# A nanobody on a LytTR family domain

The binder covers a patch of loops and strand edges on a LytTR family DNA-binding domain-containing protein from Erythrobacteraceae. This surface offers hydrophobic side chains, acidic groups and exposed backbone. Every structure and binding effect here is computed, not measured.

Target: MSPVRGDDTVRPKAAKLIYRLRTAIGSDLIALEMEDHYVRAHTVLGSELVLMRMRDAVAELDSLEGEQVHRSWWVARDSVTGVKRDGRNVRLQLEGGLEAPVARARLAELKQAGWL

Starting nanobody: QVQLQESGGGLVQAGGSLRLSCAASGSDFSSRITGWYRQAPGKLRELVAAISVKGRTAYADSVKGRFTISRDNAKNTVYLQMNSLKAEDTAVYYCNAHRYEDGELQDYWGQGTQVTVSS

Predicted starting complex, target first:
């Protein structure tokens, strides 16, 4: 089980979620995906489940450029390779073939921010 | 299906260099994240280097500054240039390629090539 940092007197480095991940999957984050009570961190090298809430995981990524594009998905900006639109459904295409849905409520903001 | 074949391993003196190649055959190589892992006797397989579809690279701390990963999509080949080799780099080196298809990880490994660094 990956530990949660419990030292309140030391501010963690930006992107402290990275320190929860096994070195076998590296630190080049593509996306976070919600899975039941876990967040799955997808990196260039693989994926790993971390026992935490999506909100808390995203808060640990404040130095890394990305967006929570869906209630169940956070996406690193540098990982996006394209946008797929099928009628009203928008999906971000990510490095390595992963795809993240974009919540309809987020479409206007993400378009304005240059994600779409 | 993807088949991966490593080459370029061998015996080398400490401080020397080797270049590993991994030739891929089968389905679309350019859409896959590729990399090199190594496994020494009695140890777990560990990341050495990876290169993404967009060319982003990742390196294990123990090899940063000494090893360089690159890829040539026209030749369906990924390379690992290994400089300033140390005895600790002795291992079987494996090529890996992976991609998600319909949410499922498709993960391929080569058979490995031995690198032995003598002091």
């Amino acid at each position: 089980m990956s530990p949660v940092r419990g030292d309140d007197t030391v501010r963690p480095k930006a992107a402290k979620l990275i320190y929860r991940l096994r070195t076998a999957i590296g630190s080049d984050l593509i996306a976070l995906e919600m899975e039941d009570h876990y967040v799955r961190a997808h990196t260039v090298l693989g994926s790993e489940l971390v026992l935490m809430r999506m909100r808390d995981a995203v808060a640990e990524l404040d130095s890394l450029e990305g967006e929570q594009v869906h209630r169940s998905w956070w996406v690193a900006r540098d990982s996006v390779t394209g946008v797929k639109r099928d009628g009203r459904n928008v999906r971000l295409q990510l490095e390595g073939g992963l795809e993240a849905p974009v919540a309809r409520a987020r479409l206007a903001e993400l378009k304005q921010a240059g994600w779409l | 299906q993807v088949q991966l074949q490593e080459s370029g391993g061998g015996l080398v003196q400490a401080g020397g260099s080797l270049r590993l190649s991994c030739a891929a055959s089968g389905s679309d190589f350019s859409s896959r994240i590729t990399g090199w892992y190594r496994q020494a006797p009695g140890k777990l397989r560990e990341l050495v280097a990876a290169i993404s579809v967009k060319g982003r690279t990742a390196y294990a701390d123990s090899v940063k500054g000494r090893f360089t990963i690159s890829r040539d999509n026209a030749k369906n080949t990924v390379y690992l240039q290994m400089n300033s080799l140390k005895a600790e780099d002795t291992a079987v080196y494996y090529c890996n390629a992976h991609r998600y298809e319909d949410g499922e990880l498709q993960d391929y490994w080569g058979q490995g090539t031995q690198v032995t660094v003598s002091s």

Numbering is sequential along each chain, not by an antibody scheme. Mutations are always in the binder, and each step is compared with the running best, initially the starting nanobody.

## The CDR loops around target E95 and G96

Q: Could you say whether I33L/R56I/R99P/Y100Q makes the binder attach better?

A: No, it is predicted to attach less well, and no reliable pose emerges. In the starting design, binder I33 rests on target V44 and G96, R56 forms a salt bridge with target E95, and R99 and Y100 lie against target G97. Isoleucine cannot make that salt bridge, but any of the mutations could be responsible.

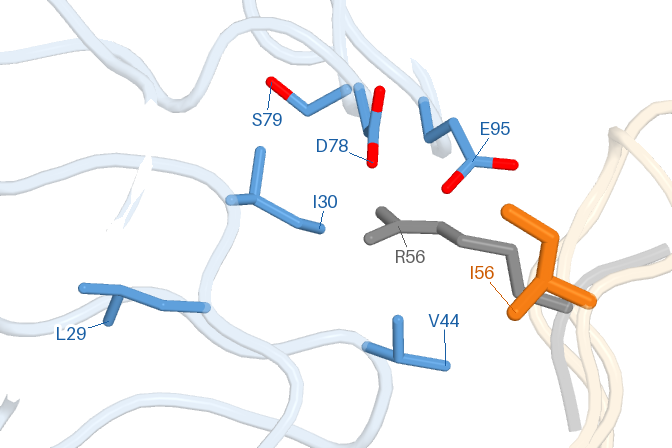
R56I, overlaid on the earlier pose near target L29, V44 and E95, with the old side chain gray, the new one orange and target residues blue. In every panel, a dashed line is a polar contact in that particular model; the discussion ignores those that don't recur across predictions.

Q: Does S31N/V53D hurt binding?

A: No, it helps greatly in the prediction and becomes the running best. Binder V53 hydrogen-bonded to target E95 through its backbone; D53 packs against E95 and hydrogen-bonds to the target G96 backbone. Binder R56 also gains contacts with target D28 and L29. Since position 31 loses its faint touch on G96, the aspartate is the likelier contributor, though it is not tested alone.

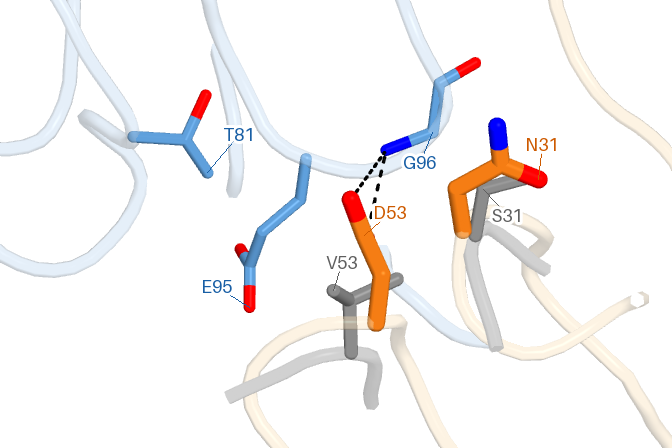
V53D and S31N beside target T81, E95 and G96.

Q: May I ask whether K54Q/R99Q is bad news for binding?

A: Yes, predicted binding is weaker. Binder Q54 keeps the lysine's hydrogen bonds to the target D78 and V80 backbone and its packing on T81 and E95. Binder Q99 gives up packing on target G97 and only grazes G96. Contacts are also gained elsewhere, so the cause is unclear.

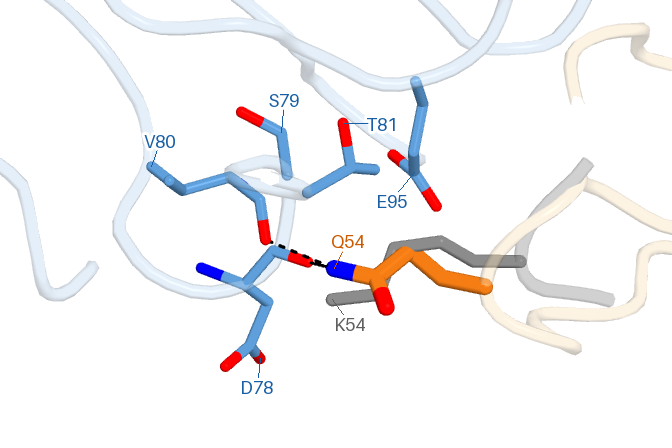
K54Q beside target D78, V80, T81 and E95.

Q: Does the binder attach better after N31L/A58V/R99Q?

A: Yes, it is predicted to, and this is the new running best. Binder L31 makes no lasting contact, V58 touches target D28, V44 and L45 more lightly than alanine did, and Q99 again leaves G97. The gain may be indirect: binder R32 now packs on target G96 and G97, and R56 forms a salt bridge with target D28.

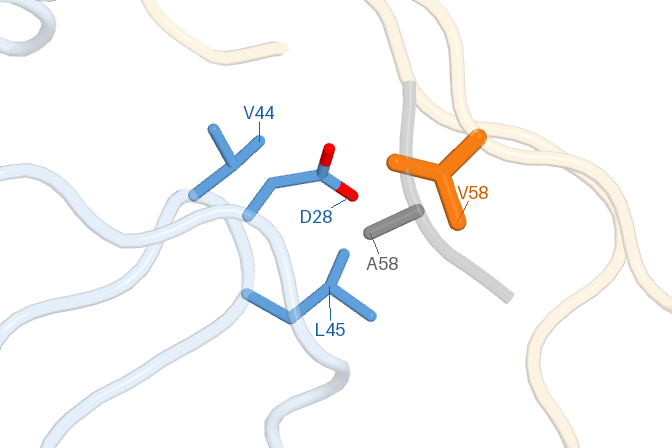
A58V beside target D28, V44 and L45.

Q: Does L31N/R32A/S52T/H98N harm binding?

A: No, it improves predicted binding, and all these mutations carry forward. Binder N31 now makes backbone-to-backbone hydrogen bonds with target G96 and G97, where R32 had packed. Asparagine made no such bonds earlier, so the smaller A32 may let the loop approach. Binder T52 keeps serine's hydrogen bond to target E95 and, with its extra methyl group, also packs on V44. Binder N98 loses histidine's contacts with target L45 and G46.

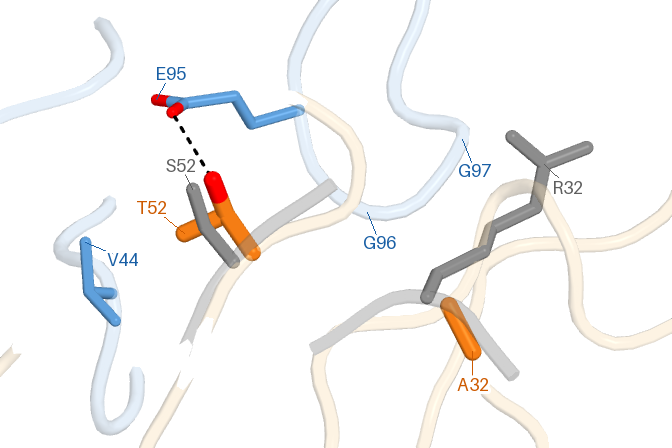
S52T and R32A beside target V44, E95, G96 and G97.

## CDR2 and its neighbours, from target V44 to T81

Q: Is T52Y/D53E/K54Y/V58W bad news for the binder?

A: Yes, predicted binding falls sharply, with no dependable pose. Binder T52 and V58 sat against target V44, while D53 and K54 lay on target E95. Aromatic rings and a longer acid probably overcrowd this stretch.

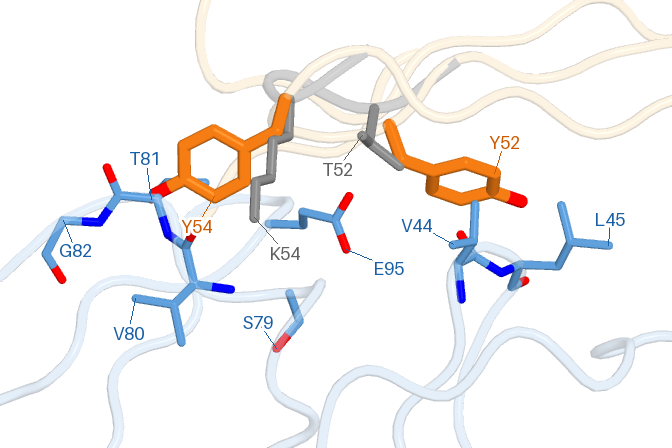
T52Y and K54Y, overlaid on the earlier pose near target V44, T81 and E95.

Q: Would you say D28N/K54G improves attachment?

A: No, it is predicted to be about as before. Binder residue 28 has no stable contact in either form. Binder G54 loses the hydrogen bonds to target D78 and V80 and only brushes T81 and E95, suggesting that the lysine contributes less than its contacts imply.

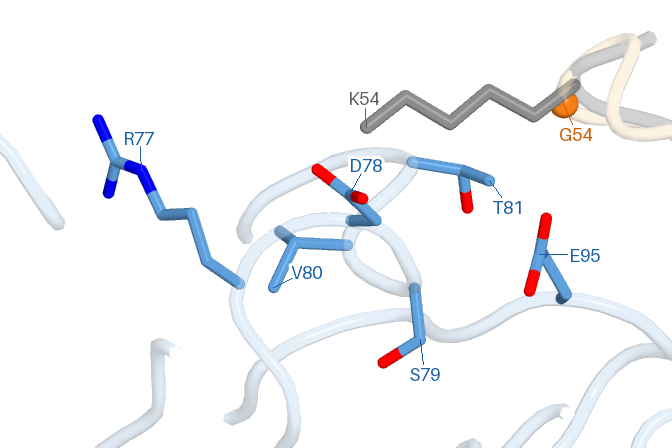
K54G beside target D78, V80, T81 and E95.

Q: Does I33L/D53T/K54P/Y100T hurt binding?

A: Yes, severely in the prediction, which finds no trustworthy pose. Binder I33, D53 and Y100 all contacted target G96, so that loop's partners change together. Proline at 54 may also distort CDR2.

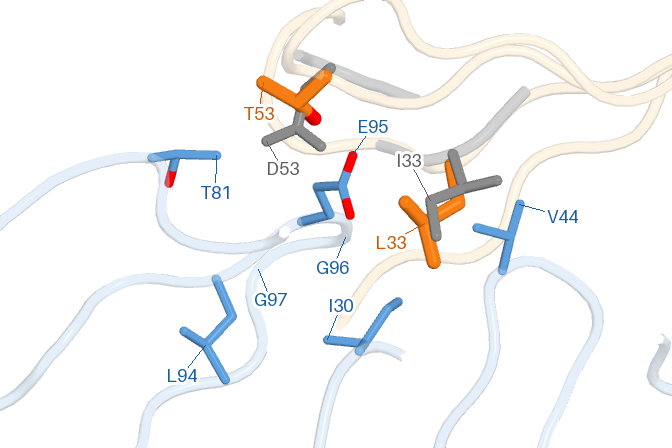
I33L and D53T, overlaid on the earlier pose near target V44, E95 and G96.

## CDR3, CDR2 and the rim of the site

Q: Might N98T/E101I/L105R be bad news for binding?

A: No, the prediction is neither good nor bad. Binder T98 grazes target G96 as asparagine did, position 101 stays out of contact, and R105 newly skims target L45 and G46.

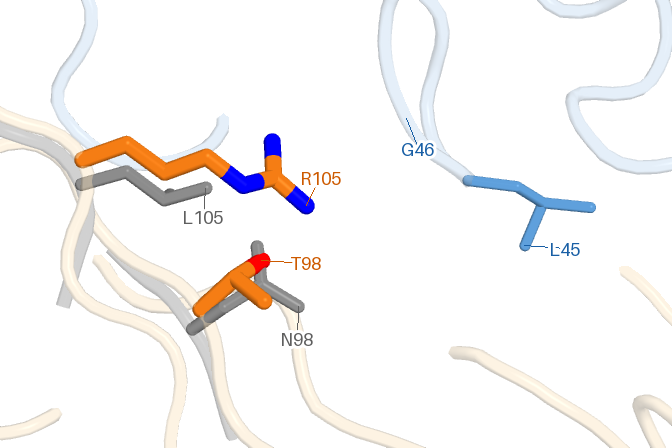
L105R and N98T with target L45 and G46.

Q: Could you tell me whether K54G/L105R gives better attachment?

A: No, the computed binding is much the same. Binder G54 again sheds the lysine's hydrogen bonds, while R105, unlike leucine, bonds to the backbone of target T43, V44 and G46. Such rim bonds may do little more than replace bonds to water.

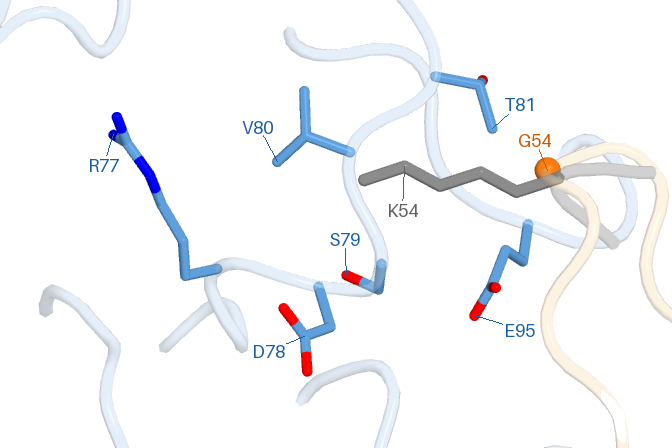
K54G beside target D78, V80, T81 and E95.

Q: Does K54G/D107E weaken binding?

A: No, predicted binding is essentially unchanged. Binder position 107 has no firm contact with either acid. G54 lets go of target D78 and V80, while binder Y100 gains contact with target H42. The lysine again looks dispensable.

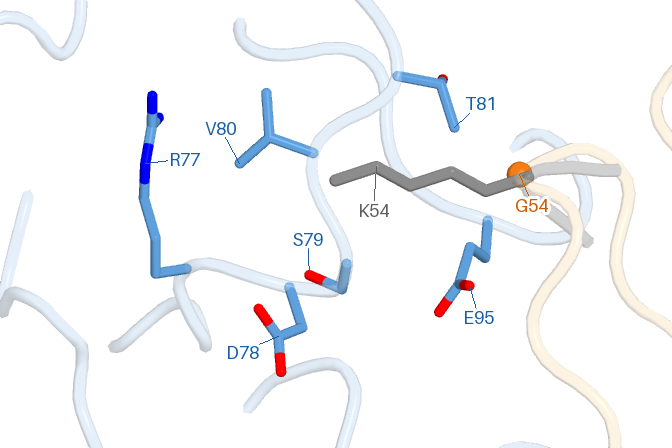
K54G beside target D78, V80, T81 and E95.

Q: May I ask whether T52F/V58K/Q99H/Y100V is bad news?

A: Yes, predicted binding is far weaker, and the pose changes. Binder F52 leaves target V44 and E95 for P12 and D28, and K58 trades packing on D28 and V44 for a salt bridge with target D78. Binder H99 and V100 move from the G96 loop toward target A14, with V100 also on K16 and Y19. Phenylalanine may not fit where threonine did, and it has no hydroxyl for E95.

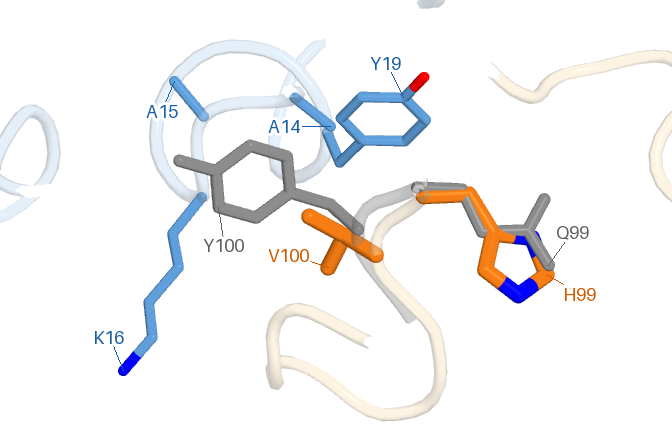
Y100V and Q99H near target A14, K16 and Y19, with the old binder overlaid on the new pose.

Q: After G55R/N98T/L105R, does the binder attach better?

A: No, it is modelled about as before. Binder position 55 remains out of contact, and T98 still just touches target G96. R105 hydrogen-bonds to the target T43 and V44 backbone, again without evident benefit.

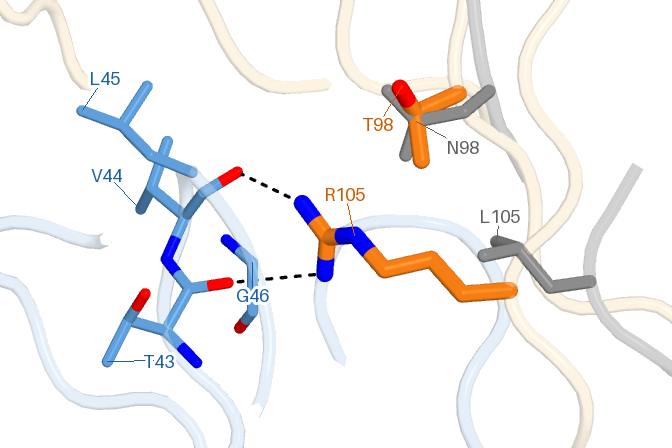
L105R and N98T with target T43, V44 and G46.

Q: Does E101I/D107E hurt binding?

A: No, the prediction hardly moves. Neither binder position has a lasting target contact before or after, which probably explains the tolerance.

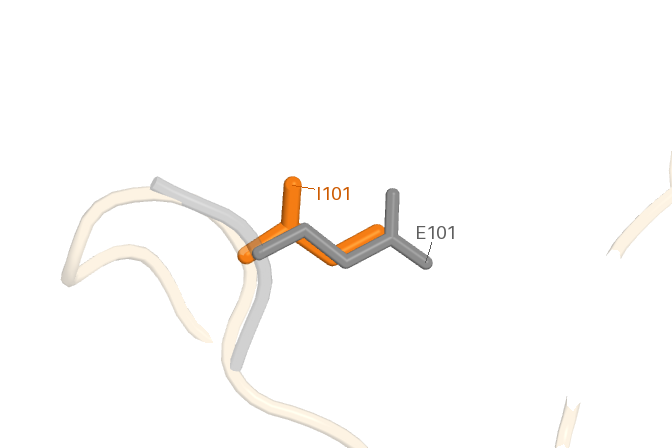
E101I, with no target residue close enough to draw.

Q: Is T34L/K54G/N98S/D102N bad news for binding?

A: No, it is predicted to be neutral. Binder positions 34 and 102 stay clear of the target, S98 loses a faint touch on target G96, and G54 once more drops the lysine's hydrogen bonds.

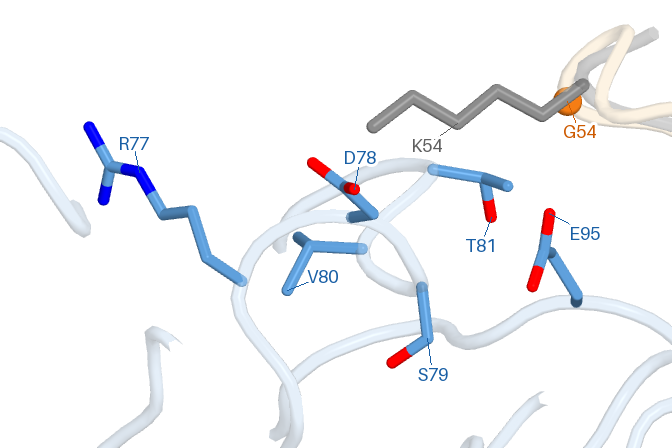
K54G beside target D78, V80, T81 and E95.

## Side chains around target V44, E95 and L98

Q: Could you say whether I33V/Y100Q improves attachment?

A: No, predicted attachment is poorer. The shorter binder V33 keeps target V44 but no longer reaches E95 or G96. Binder Q100 retains tyrosine's backbone bond to target G96 and its packing on G97 and L98. Lost packing at 33 is a plausible cause, though the missing ring may matter too.

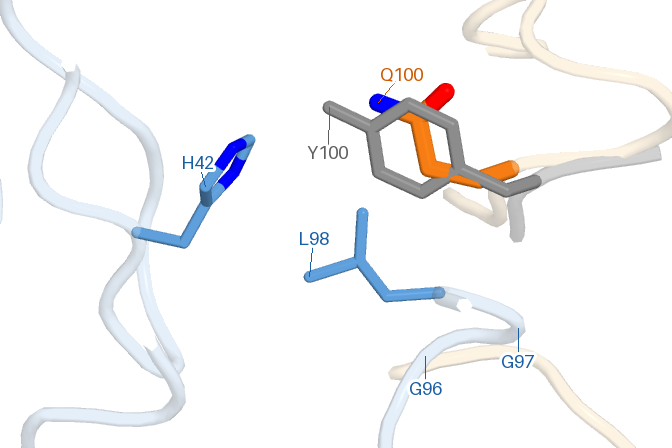
Y100Q beside target H42, G96, G97 and L98.

Q: Does R56Y/V58I harm binding?

A: Yes, predicted binding drops steeply, and no convincing pose remains. Binder R56 paired with target E95 and hydrogen-bonded to the L29 backbone, while binder V58 packed on target D28 and V44. Tyrosine lacks the charge for the salt bridge, and isoleucine may add crowding.

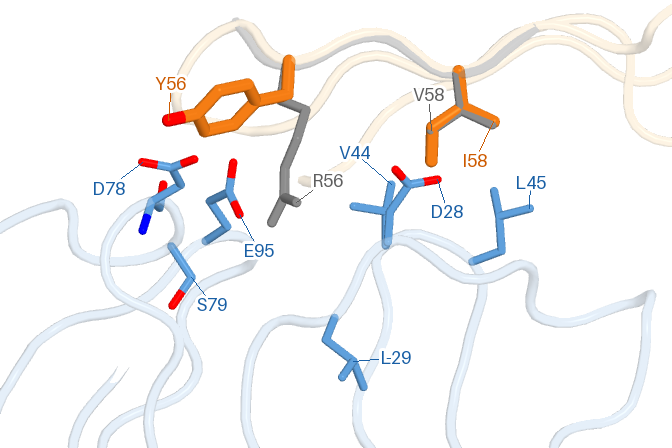
R56Y and V58I, overlaid on the earlier pose near target D28, L29, V44 and E95.

Q: Would K54G/E104I/L105R be bad news?

A: No, the prediction is about level. Binder position 104 stays out of contact, G54 releases target D78 and V80, and R105 bonds to the backbone of target T43, V44 and G46.

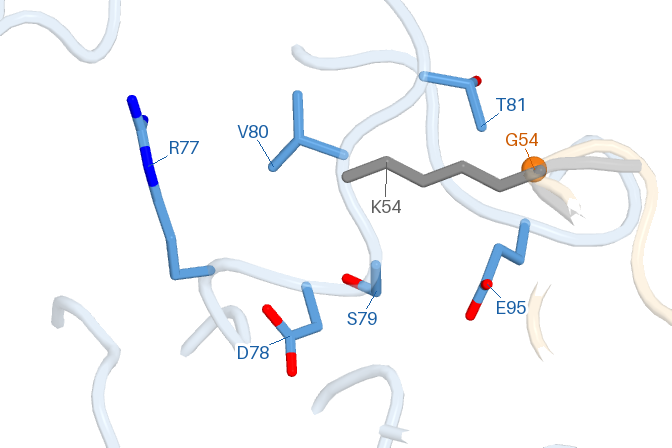
K54G beside target D78, V80, T81 and E95.

## What the target wants

The overall best comes from the fifth step and carries S31N/R32A/S52T/V53D/A58V/H98N/R99Q. It is predicted to bind far better than the start, with a confidently modelled interface.

Best design: QVQLQESGGGLVQAGGSLRLSCAASGSDFSNAITGWYRQAPGKLRELVAAITDKGRTVYADSVKGRFTISRDNAKNTVYLQMNSLKAEDTAVYYCNANQYEDGELQDYWGQGTQVTVSS

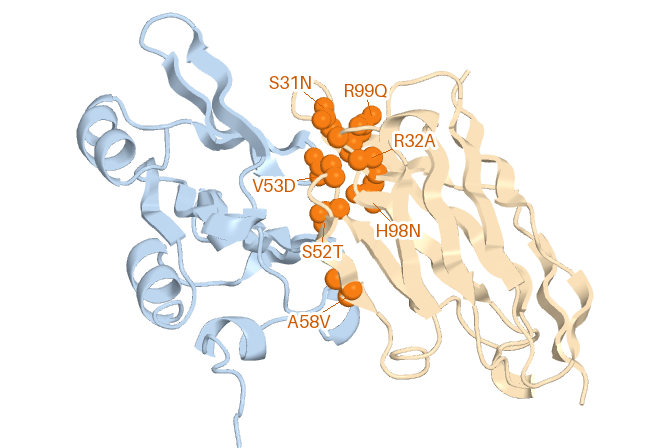
The whole final complex, with the target pale blue, the binder pale orange and side chains that differ from the start as orange spheres.

The predictions favor a binder that surrounds target E95 and pairs with the G96–G97 backbone. For E95, that means a compact hydroxyl-bearing residue at binder 52, such as threonine, and arginine at 56. Aspartate at 53 and the backbone of 31 and 100 hydrogen-bond to the glycines, perhaps helped by a small residue at 32. Hydrophobic packing comes from binder I33 and V58 on target V44, framework L47 on target L45, and Y100 on target L98.

Binder 54 tolerates glycine, and the changes tried at 28, 34, 55, 98, 101, 102, 104, 105 and 107 leave the best design's predicted binding about level. The predictions argue against aromatic residues at 52, large ones at 58, and replacing I33, R56 or Y100, although each of these was tried only alongside other mutations.